# A minibinder against a MaoC family dehydratase

## The starting design

The target is a MaoC family dehydratase from Bacteroidota, possibly a single domain of the protein.

Target sequence: MDKKSIEVGEKYFHQISFSQNDVIKFAELTNDTNPIHLDEEYASKSIFKKTIVPGFLSGAVFSKVFGTLFPGIGTIYLYQEMKFKKPVFVNENYLAEFEVLEIDKIKNRATIYCKLIDLVGTIYIEGKAIVMHPDRIN

Starting binder sequence: MSPEQKQIAAYLRQMKALLAQLEKIADERGDDALVQRGYGTVARVADRASKFSPDDPEDQKILIAAFRSVIAELQRMLAAQ

A model of the two together, with the target as the first chain:
């Protein structure tokens, strides 16, 4: 059965956690070898006191959700802004929250508010995306 | 930690465990709507909770009541399965 079009005000949620192995693989793939992500001794001397997840790795959860879940397969990613408000740590549970703010039915585009939070509402990443989907946004 | 802070920490652990149970059921049945309701319940209370400090005694009362409400709702969702 076909999924119905998404609607303004519709929300979607996705739980995610990051492992240190994820961070290592991201560094290997991107050559982002910043010791703040990889070197526990270096990070222990920082303001964070331990390694932190790279911002673009933690923010990649939005791409995963848009492209595989909501709107889902067939989504074209047109725009993303992100504000990195707090450090994201490995082996902690986060919730990605999405809300459809606007729909342009002519261009099949949605403006979607997105954030990464914990279970008490602390915001770690806050952002906004524009995506297109001819079948889920009309 | 104060008794209230310990209570809040305990509720957060319980919420995580209840969500994990919902996730397992939803995955086994292919029922995304079930887990979306669970996450939505948690996120709604989390949004309210973000206005209060877990270190302030007056705010602790509000937070405890809010988290207790979420736990009860998640338990009702699980019981309906």
């Amino acid at each position: 059965m076909d999924k119905k079009s998404i609607e303004v005000g519709e929300k979607y949620f996705h739980q995610i956690s990051f492992s240190q192995n994820d961070v290592i693989k991201f560094a290997e793939l991107t050559n982002d070898t910043n010791p703040i992500h990889l070197d526990e001794e270096y990070a222990s001397k920082s303001i964070f006191k331990k390694t932190i997840v790279p911002g673009f790795l933690s923010g990649a959860v939005f791409s995963k959700v848009f492209g595989t879940l909501f709107p889902g397969i067939g989504t074209i990613y047109l725009y993303q802004e992100m504000k990195f408000k707090k450090p994201v740590f490995v082996n902690e549970n986060y919730l990605a929250e999405f809300e459809v703010l606007e729909i342009d039915k002519i261009k099949n585009r949605a403006t979607i508010y997105c954030k990464l939070i914990d279970l008490v509402g602390t915001i770690y990443i806050e952002g906004k995306a524009i995506v297109m989907h001819p079948d889920r946004i009309n | 930690m104060s008794p209230e802070q310990k209570q809040i920490a305990a509720y957060l652990r319980q919420m995580k465990a209840l969500l994990a149970q919902l996730e397992k059921i939803a995955d086994e049945r292919g029922d995304d709507a079930l887990v979306q309701r669970g996450y939505g319940t948690v996120a709604r209370v989390a949004d309210r909770a973000s206005k209060f400090s877990p270190d302030d005694p007056e705010d602790q009362k509000i937070l405890i009541a809010a988290f207790r409400s979420v736990i009860a709702e998640l338990q009702r969702m699980l019981a309906a399965q």

All structures here are computed models, and every binding outcome is a prediction drawn from them, not a measurement.

The binder has 81 residues and three helices, with helix 2 lying across the target's strands and an adjoining loop. On the strands, binder Gln36 rests against target Tyr12 and hydrogen bonds to the backbone of target Phe13. Binder Tyr39 covers target Phe13, Gln15 and Leu95, and binder Ala43 also meets that phenylalanine. At the target's loop, Leu119 touches binder Leu12, Leu19 and Val42, Val120 touches binder Leu12, Ala46 and Phe67, and Gly121 lies against binder Ser50.

Each round mutates the working design, meaning the best so far, and is compared with it.

## The face of helix 2

Round 1 changes Ala33 to Pro and Ala49 to Arg, giving a poorer predicted binder. Position 33 of helix 2 stays off the target. Binder Ala49 only grazes target Val120, whereas the arginine lies against target Gly121. Binder Ala46 shifts from Val120 to Gly121 and Ser50 loses its contact, which suggests a less favorable seat on the loop.

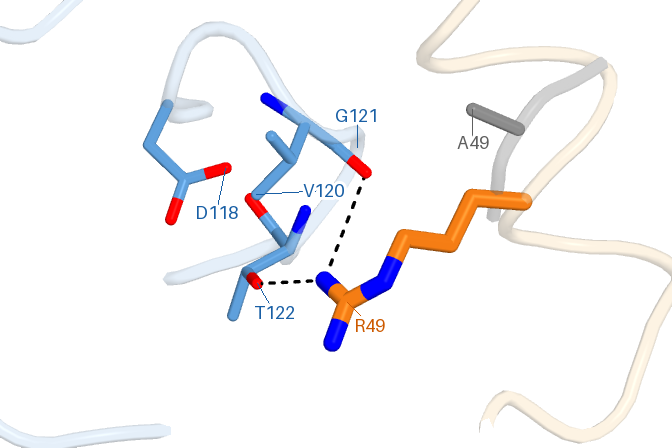
Binder Ala49 to Arg near target Val120 and Gly121, with the old side chain gray, the new one orange and target residues blue. In every panel, a dashed line is a polar contact in that particular model; some don't hold up in repeat predictions, and the text doesn't count them.

Round 2 pairs Gln36 to Asn with Ala49 to Arg. The result is a far poorer predicted binder, and the model cannot place it reliably. Asparagine is one carbon shorter than glutamine and may not reach the backbone of target Phe13, though the two mutations cannot be separated here.

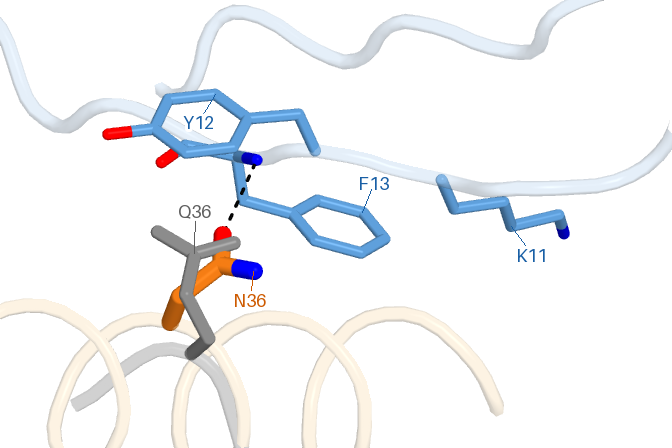
Binder Gln36 to Asn beside target Lys11, Tyr12 and Phe13.

With Leu19 to Ala and Ala46 to Tyr, round 3 yields a much poorer predicted binder. The shortened residue 19 on helix 1 no longer reaches target Leu119. Binder Tyr46 spreads over target Leu95, Glu97, Ile117 and the loop, and hydrogen bonds to the glutamate. Binder Val42, Ser50 and Phe67 all lose their loop contacts, however, so the large ring may prop the surfaces apart.

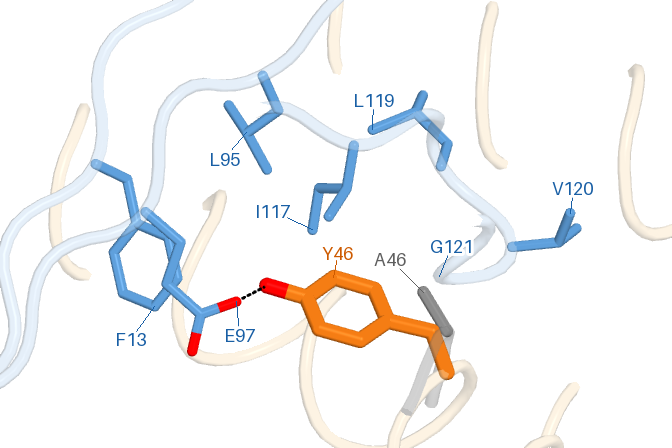
Binder Ala46 to Tyr among target Leu95, Glu97, Ile117, Leu119 and Val120.

Round 4 tests Ala49 to Arg alone, and this is a poorer predicted binder. The arginine finds no lasting partner on the target. Binder Ala46 again slides from target Val120 to Gly121, while binder Ser50 and Phe67 come off the loop. In this setting, the long side chain seems to disturb the fit and add nothing.

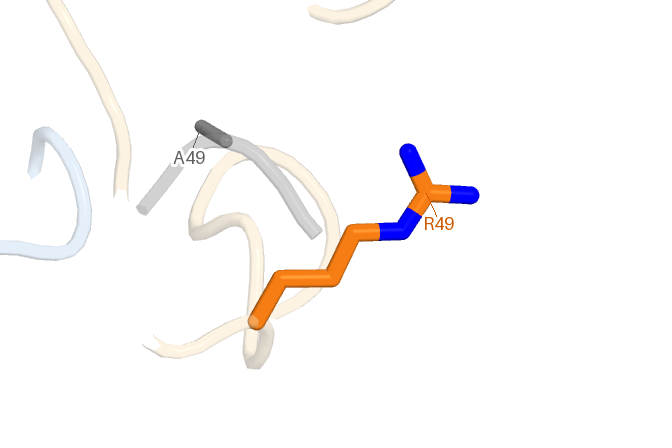
Binder Ala49 to Arg, with the old binder laid onto the new pose and no target residue near enough to draw.

In round 5, Tyr39 to Met and Ala43 to Arg make a far poorer predicted binder. The methionine keeps the tyrosine's partners and adds target His14, but it lacks a flat ring. Binder Arg43 reaches beyond target Phe13 to Leu95 and Ile117 and forms a salt bridge with Glu97, while coming close to the like charge of target Lys115. Binder Asp32 gains a hydrogen bond to target Tyr12, but binder Ser50 and Phe67 leave the loop. The gains on the strands may come at the loop's expense.

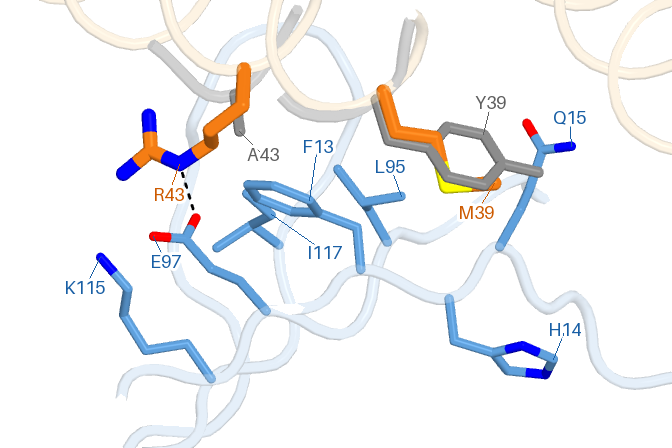
Binder Tyr39 to Met and Ala43 to Arg, with target Phe13, Gln15, Leu95, Glu97 and Lys115.

## Around target Leu119 and Val120

Round 6 changes Leu12 to Phe and Ala46 to Ile, and the variant is a poorer predicted binder. On helix 1, the phenylalanine touches target Leu119 and Val120 just as the leucine does. Binder Ile46 meets Leu119 in place of Val120, and binder Val42, Ser50 and Phe67 lose their contacts. The same losses accompany Tyr46, so crowding at position 46 is a plausible cause.

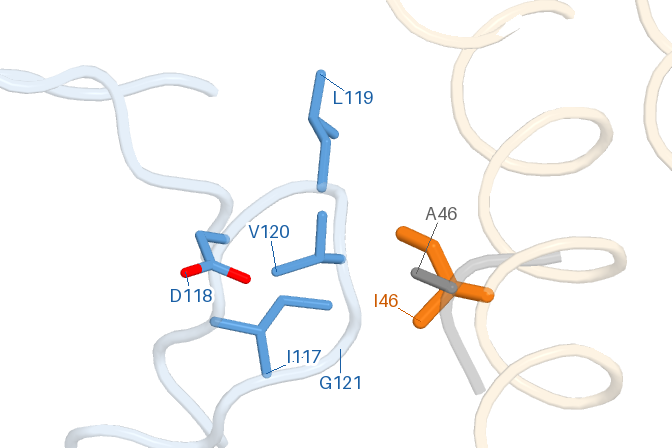
Binder Ala46 to Ile next to target Leu119, Val120 and Gly121.

Round 7 combines Ala49 to Arg with Phe67 to Tyr. This is a better predicted binder and becomes the working design. Binder Arg49 now lies against target Val120, where its aliphatic stem can cover a nonpolar surface. On helix 3, Tyr67 gives up the phenylalanine's contact with that valine, and binder Ala46 moves over to target Leu119. Since Arg49 alone is unfavorable, the tyrosine appears to change how it fits, although Tyr67 is not tested alone.

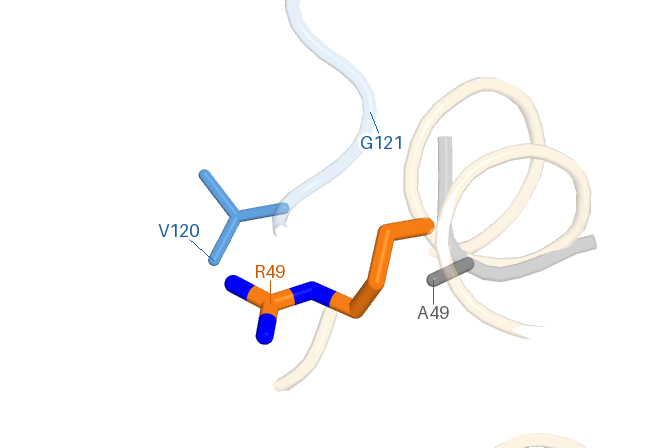
Binder Ala49 to Arg beside target Val120 and Gly121.

Leu12 to Phe, on its own in round 8, gives a better predicted binder and is carried forward. In the design from round 7, binder Leu12 reaches only target Val120, while the phenylalanine spans both Leu119 and Val120. Its broad ring probably buries these hydrophobic side chains more fully. This also casts suspicion on Ile46 in round 6, though the background differs.

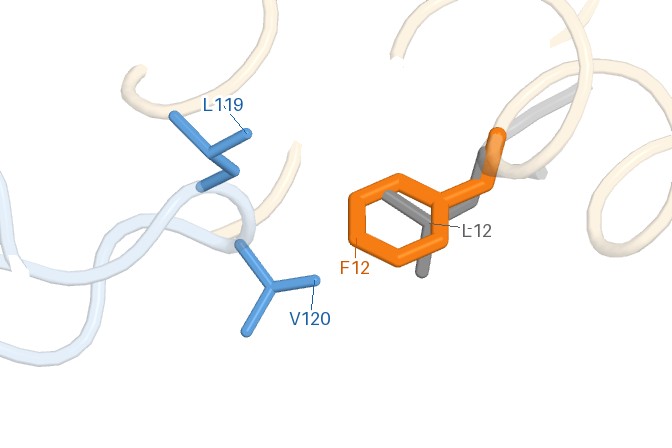
Binder Leu12 to Phe against target Leu119 and Val120.

## Where helices 1 and 2 meet the target

Round 9 introduces Met15 to Tyr and Glu23 to Asp, both on helix 1. The outcome is a much poorer predicted binder with no dependable docked position. In the working design, binder Met15 rests on target Leu119 and binder Glu23 just brushes target Gln15. A rigid tyrosine may not fit where the flexible methionine does, but either mutation could contribute.

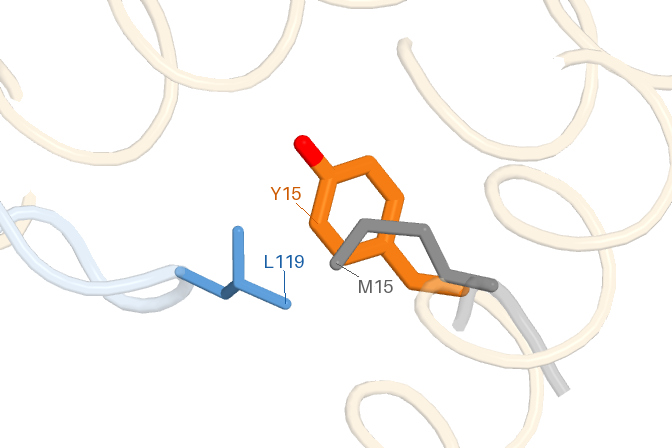
Binder Met15 to Tyr near target Leu119.

Lys16 to Pro and Glu23 to Gly, in round 10, produce a far poorer predicted binder. The proline keeps the lysine's contact with target Leu119, and the glycine is off the target. Binder Leu19 picks up Leu119 and binder Tyr39 hydrogen bonds to target Gln15, but binder Ala46 loses Leu119 and Ser50 loses target Gly121. Proline and glycine both tend to destabilize helices, so a weakened helix 1 is a likely explanation.

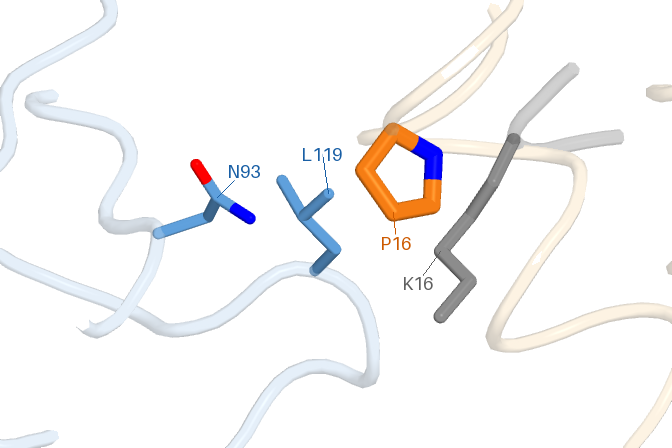
Binder Lys16 to Pro with target Asn93 and Leu119.

Round 11 takes Lys16 to Leu and Val42 to Glu. The variant is a far poorer predicted binder, and its placement is uncertain. Both original residues border target Leu119, the valine only lightly. Burying a carboxylate beside that leucine would be costly, though the loss of the lysine may matter too.

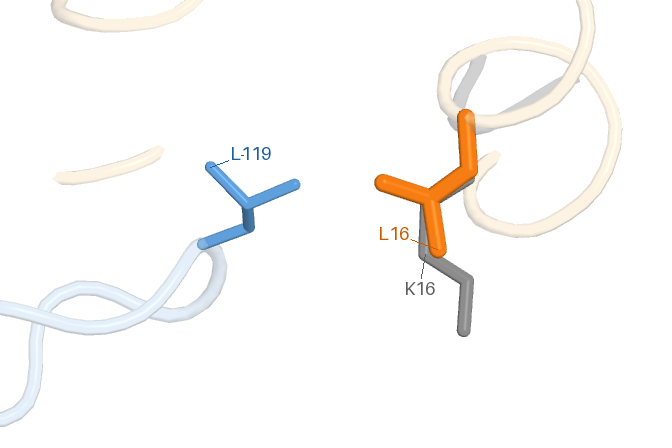
Binder Lys16 to Leu near target Leu119, with the variant laid onto the earlier design's pose.

In round 12, Phe12 to Met alone makes a much poorer predicted binder. The methionine still touches target Leu119 and Val120, and binder Val42 gains contact with Leu119, so the contacts do not explain the drop. Taken with the earlier leucine, the result suggests that an aromatic ring suits this position better than an aliphatic chain.

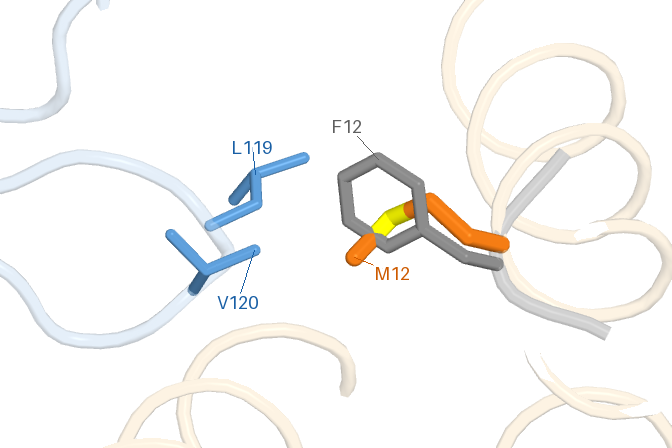
Binder Phe12 to Met against target Leu119 and Val120.

Round 13 changes Gly40 to Leu and Ala46 to Gly, for a poorer predicted binder. The leucine turns a glancing contact with target Phe13 into a firm one, but binder Gly46 only skims the loop where alanine sits against target Leu119 and Val120. Binder Leu19 gains Leu119, and binder Tyr39 loses target Gln15. Removing the methyl group may leave a gap and loosen helix 2, although Leu40 could share the blame.

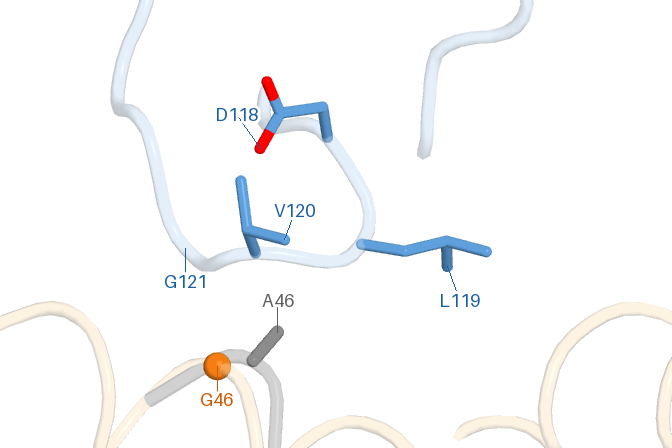
Binder Ala46 to Gly opposite target Leu119, Val120 and Gly121.

Met15 to Arg and Asp32 to Asn come together in round 14 and give a far poorer predicted binder, with no trustworthy model of the complex. Binder Asp32 is not in lasting contact with the target, whereas binder Met15 lies on target Leu119. A charge at that hydrophobic contact is the likelier problem.

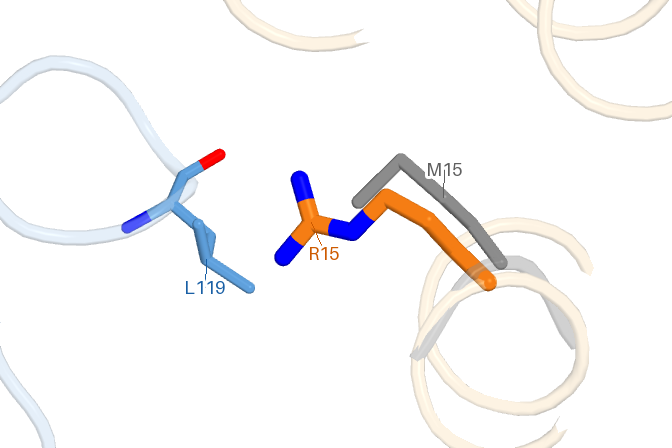
Binder Met15 to Arg near target Leu119, with the variant laid onto the earlier design's pose.

## The rim and outer surface

Round 15 changes Asp27 to Arg on helix 1 and Thr41 to Ser on helix 2. The pair makes a better predicted binder, and both enter the working design. Neither position engages the target before or after. Elsewhere, binder Val42 settles against target Leu119, and binder Ser50 forms a backbone-to-backbone hydrogen bond with target Val120. The benefit is presumably indirect and cannot be assigned to either mutation.

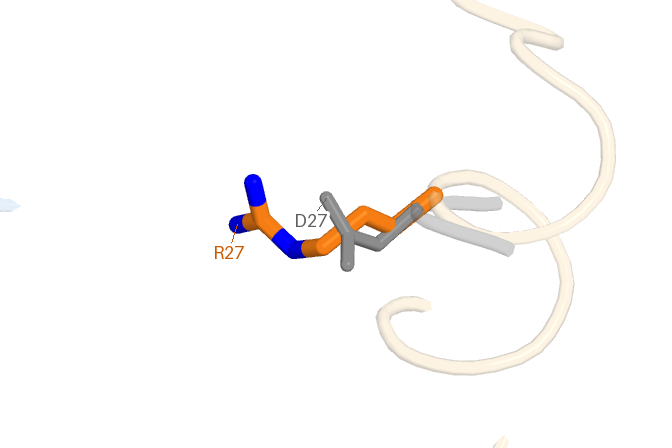
Binder Asp27 to Arg, with no target residue near enough to draw.

Pro54 to Val, in round 16, is about as good a predicted binder as the working design and is not kept. This binder loop position stays clear of the target. The backbone hydrogen bond from binder Ser50 to target Val120 disappears, so that bond alone is unlikely to explain the previous gain.

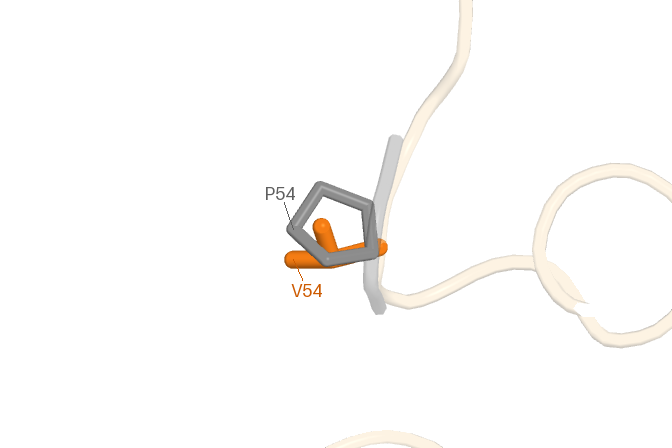
Binder Pro54 to Val, with no target residue within drawing range.

Round 17 swaps Arg44 to Lys and Arg76 to Glu, leaving an essentially equal predicted binder, and neither is retained. These positions on helices 2 and 3 do not engage the target, which may be why even a charge reversal is tolerated.

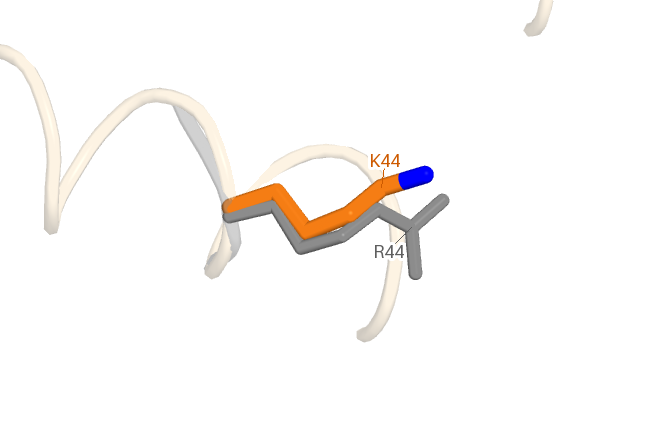
Binder Arg44 to Lys, with no target residue close enough to show.

With Asp32 to Glu, round 18 gives a comparable predicted binder, and the working design stays as it is. The longer side chain reaches target Tyr12, resting against it and forming a hydrogen bond. At the rim, such a bond may do little more than replace one with water.

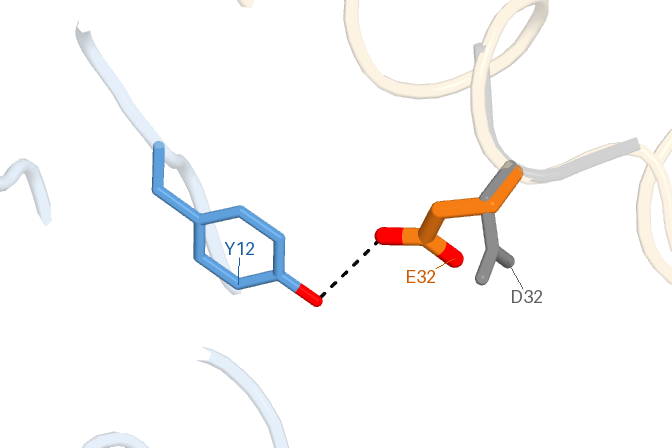
Binder Asp32 to Glu beside target Tyr12.

## The final complex

The best design is the one from round 15, carrying Leu12 to Phe, Asp27 to Arg, Thr41 to Ser, Ala49 to Arg and Phe67 to Tyr. It is a far better predicted binder than the starting design, and its interface is modeled with confidence.

Final binder sequence: MSPEQKQIAAYFRQMKALLAQLEKIARERGDDALVQRGYGSVARVADRRSKFSPDDPEDQKILIAAYRSVIAELQRMLAAQ

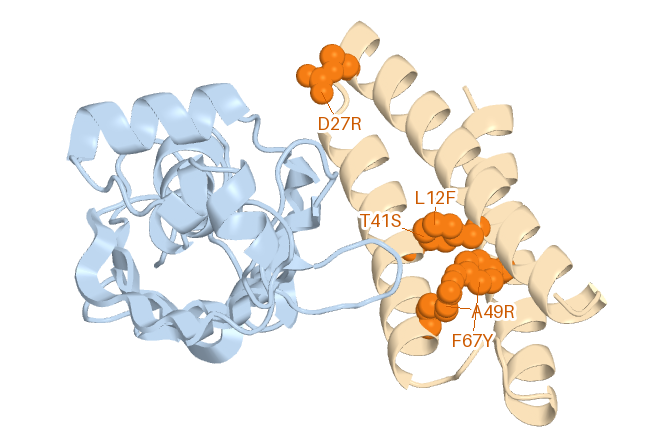
The final complex, with the target pale blue, the binder pale orange and the side chains that differ from the start as orange spheres.

## What this target wants

The predictions favor close, largely nonpolar cover of the target's Leu119 and Val120. The clearest preference is at binder position 12, where phenylalanine outperforms leucine and methionine. Binder Met15, Lys16 and Val42 flank the target leucine, and position 46 appears to need a small side chain, with alanine preferred. Binder Arg49 and Ser50 close over target Val120 and Gly121, but the arginine is favored only in combination with Tyr67.

On the strands, the favored designs keep binder Gln36 for its hydrogen bond to the backbone of target Phe13, the ring of Tyr39 over target Phe13, Gln15 and Leu95, and a small Ala43. The evidence for these, as for positions 15, 16, 42 and 46, comes from paired mutations and is less certain.

The predictions argue against bulk at binder positions 43 and 46, new charges at 15 and 42, and proline or glycine within the contacting helices. Outer positions are more tolerant and can help indirectly. Extra hydrogen bonds or salt bridges are not expected to pay if they pull the binder off the target's loop.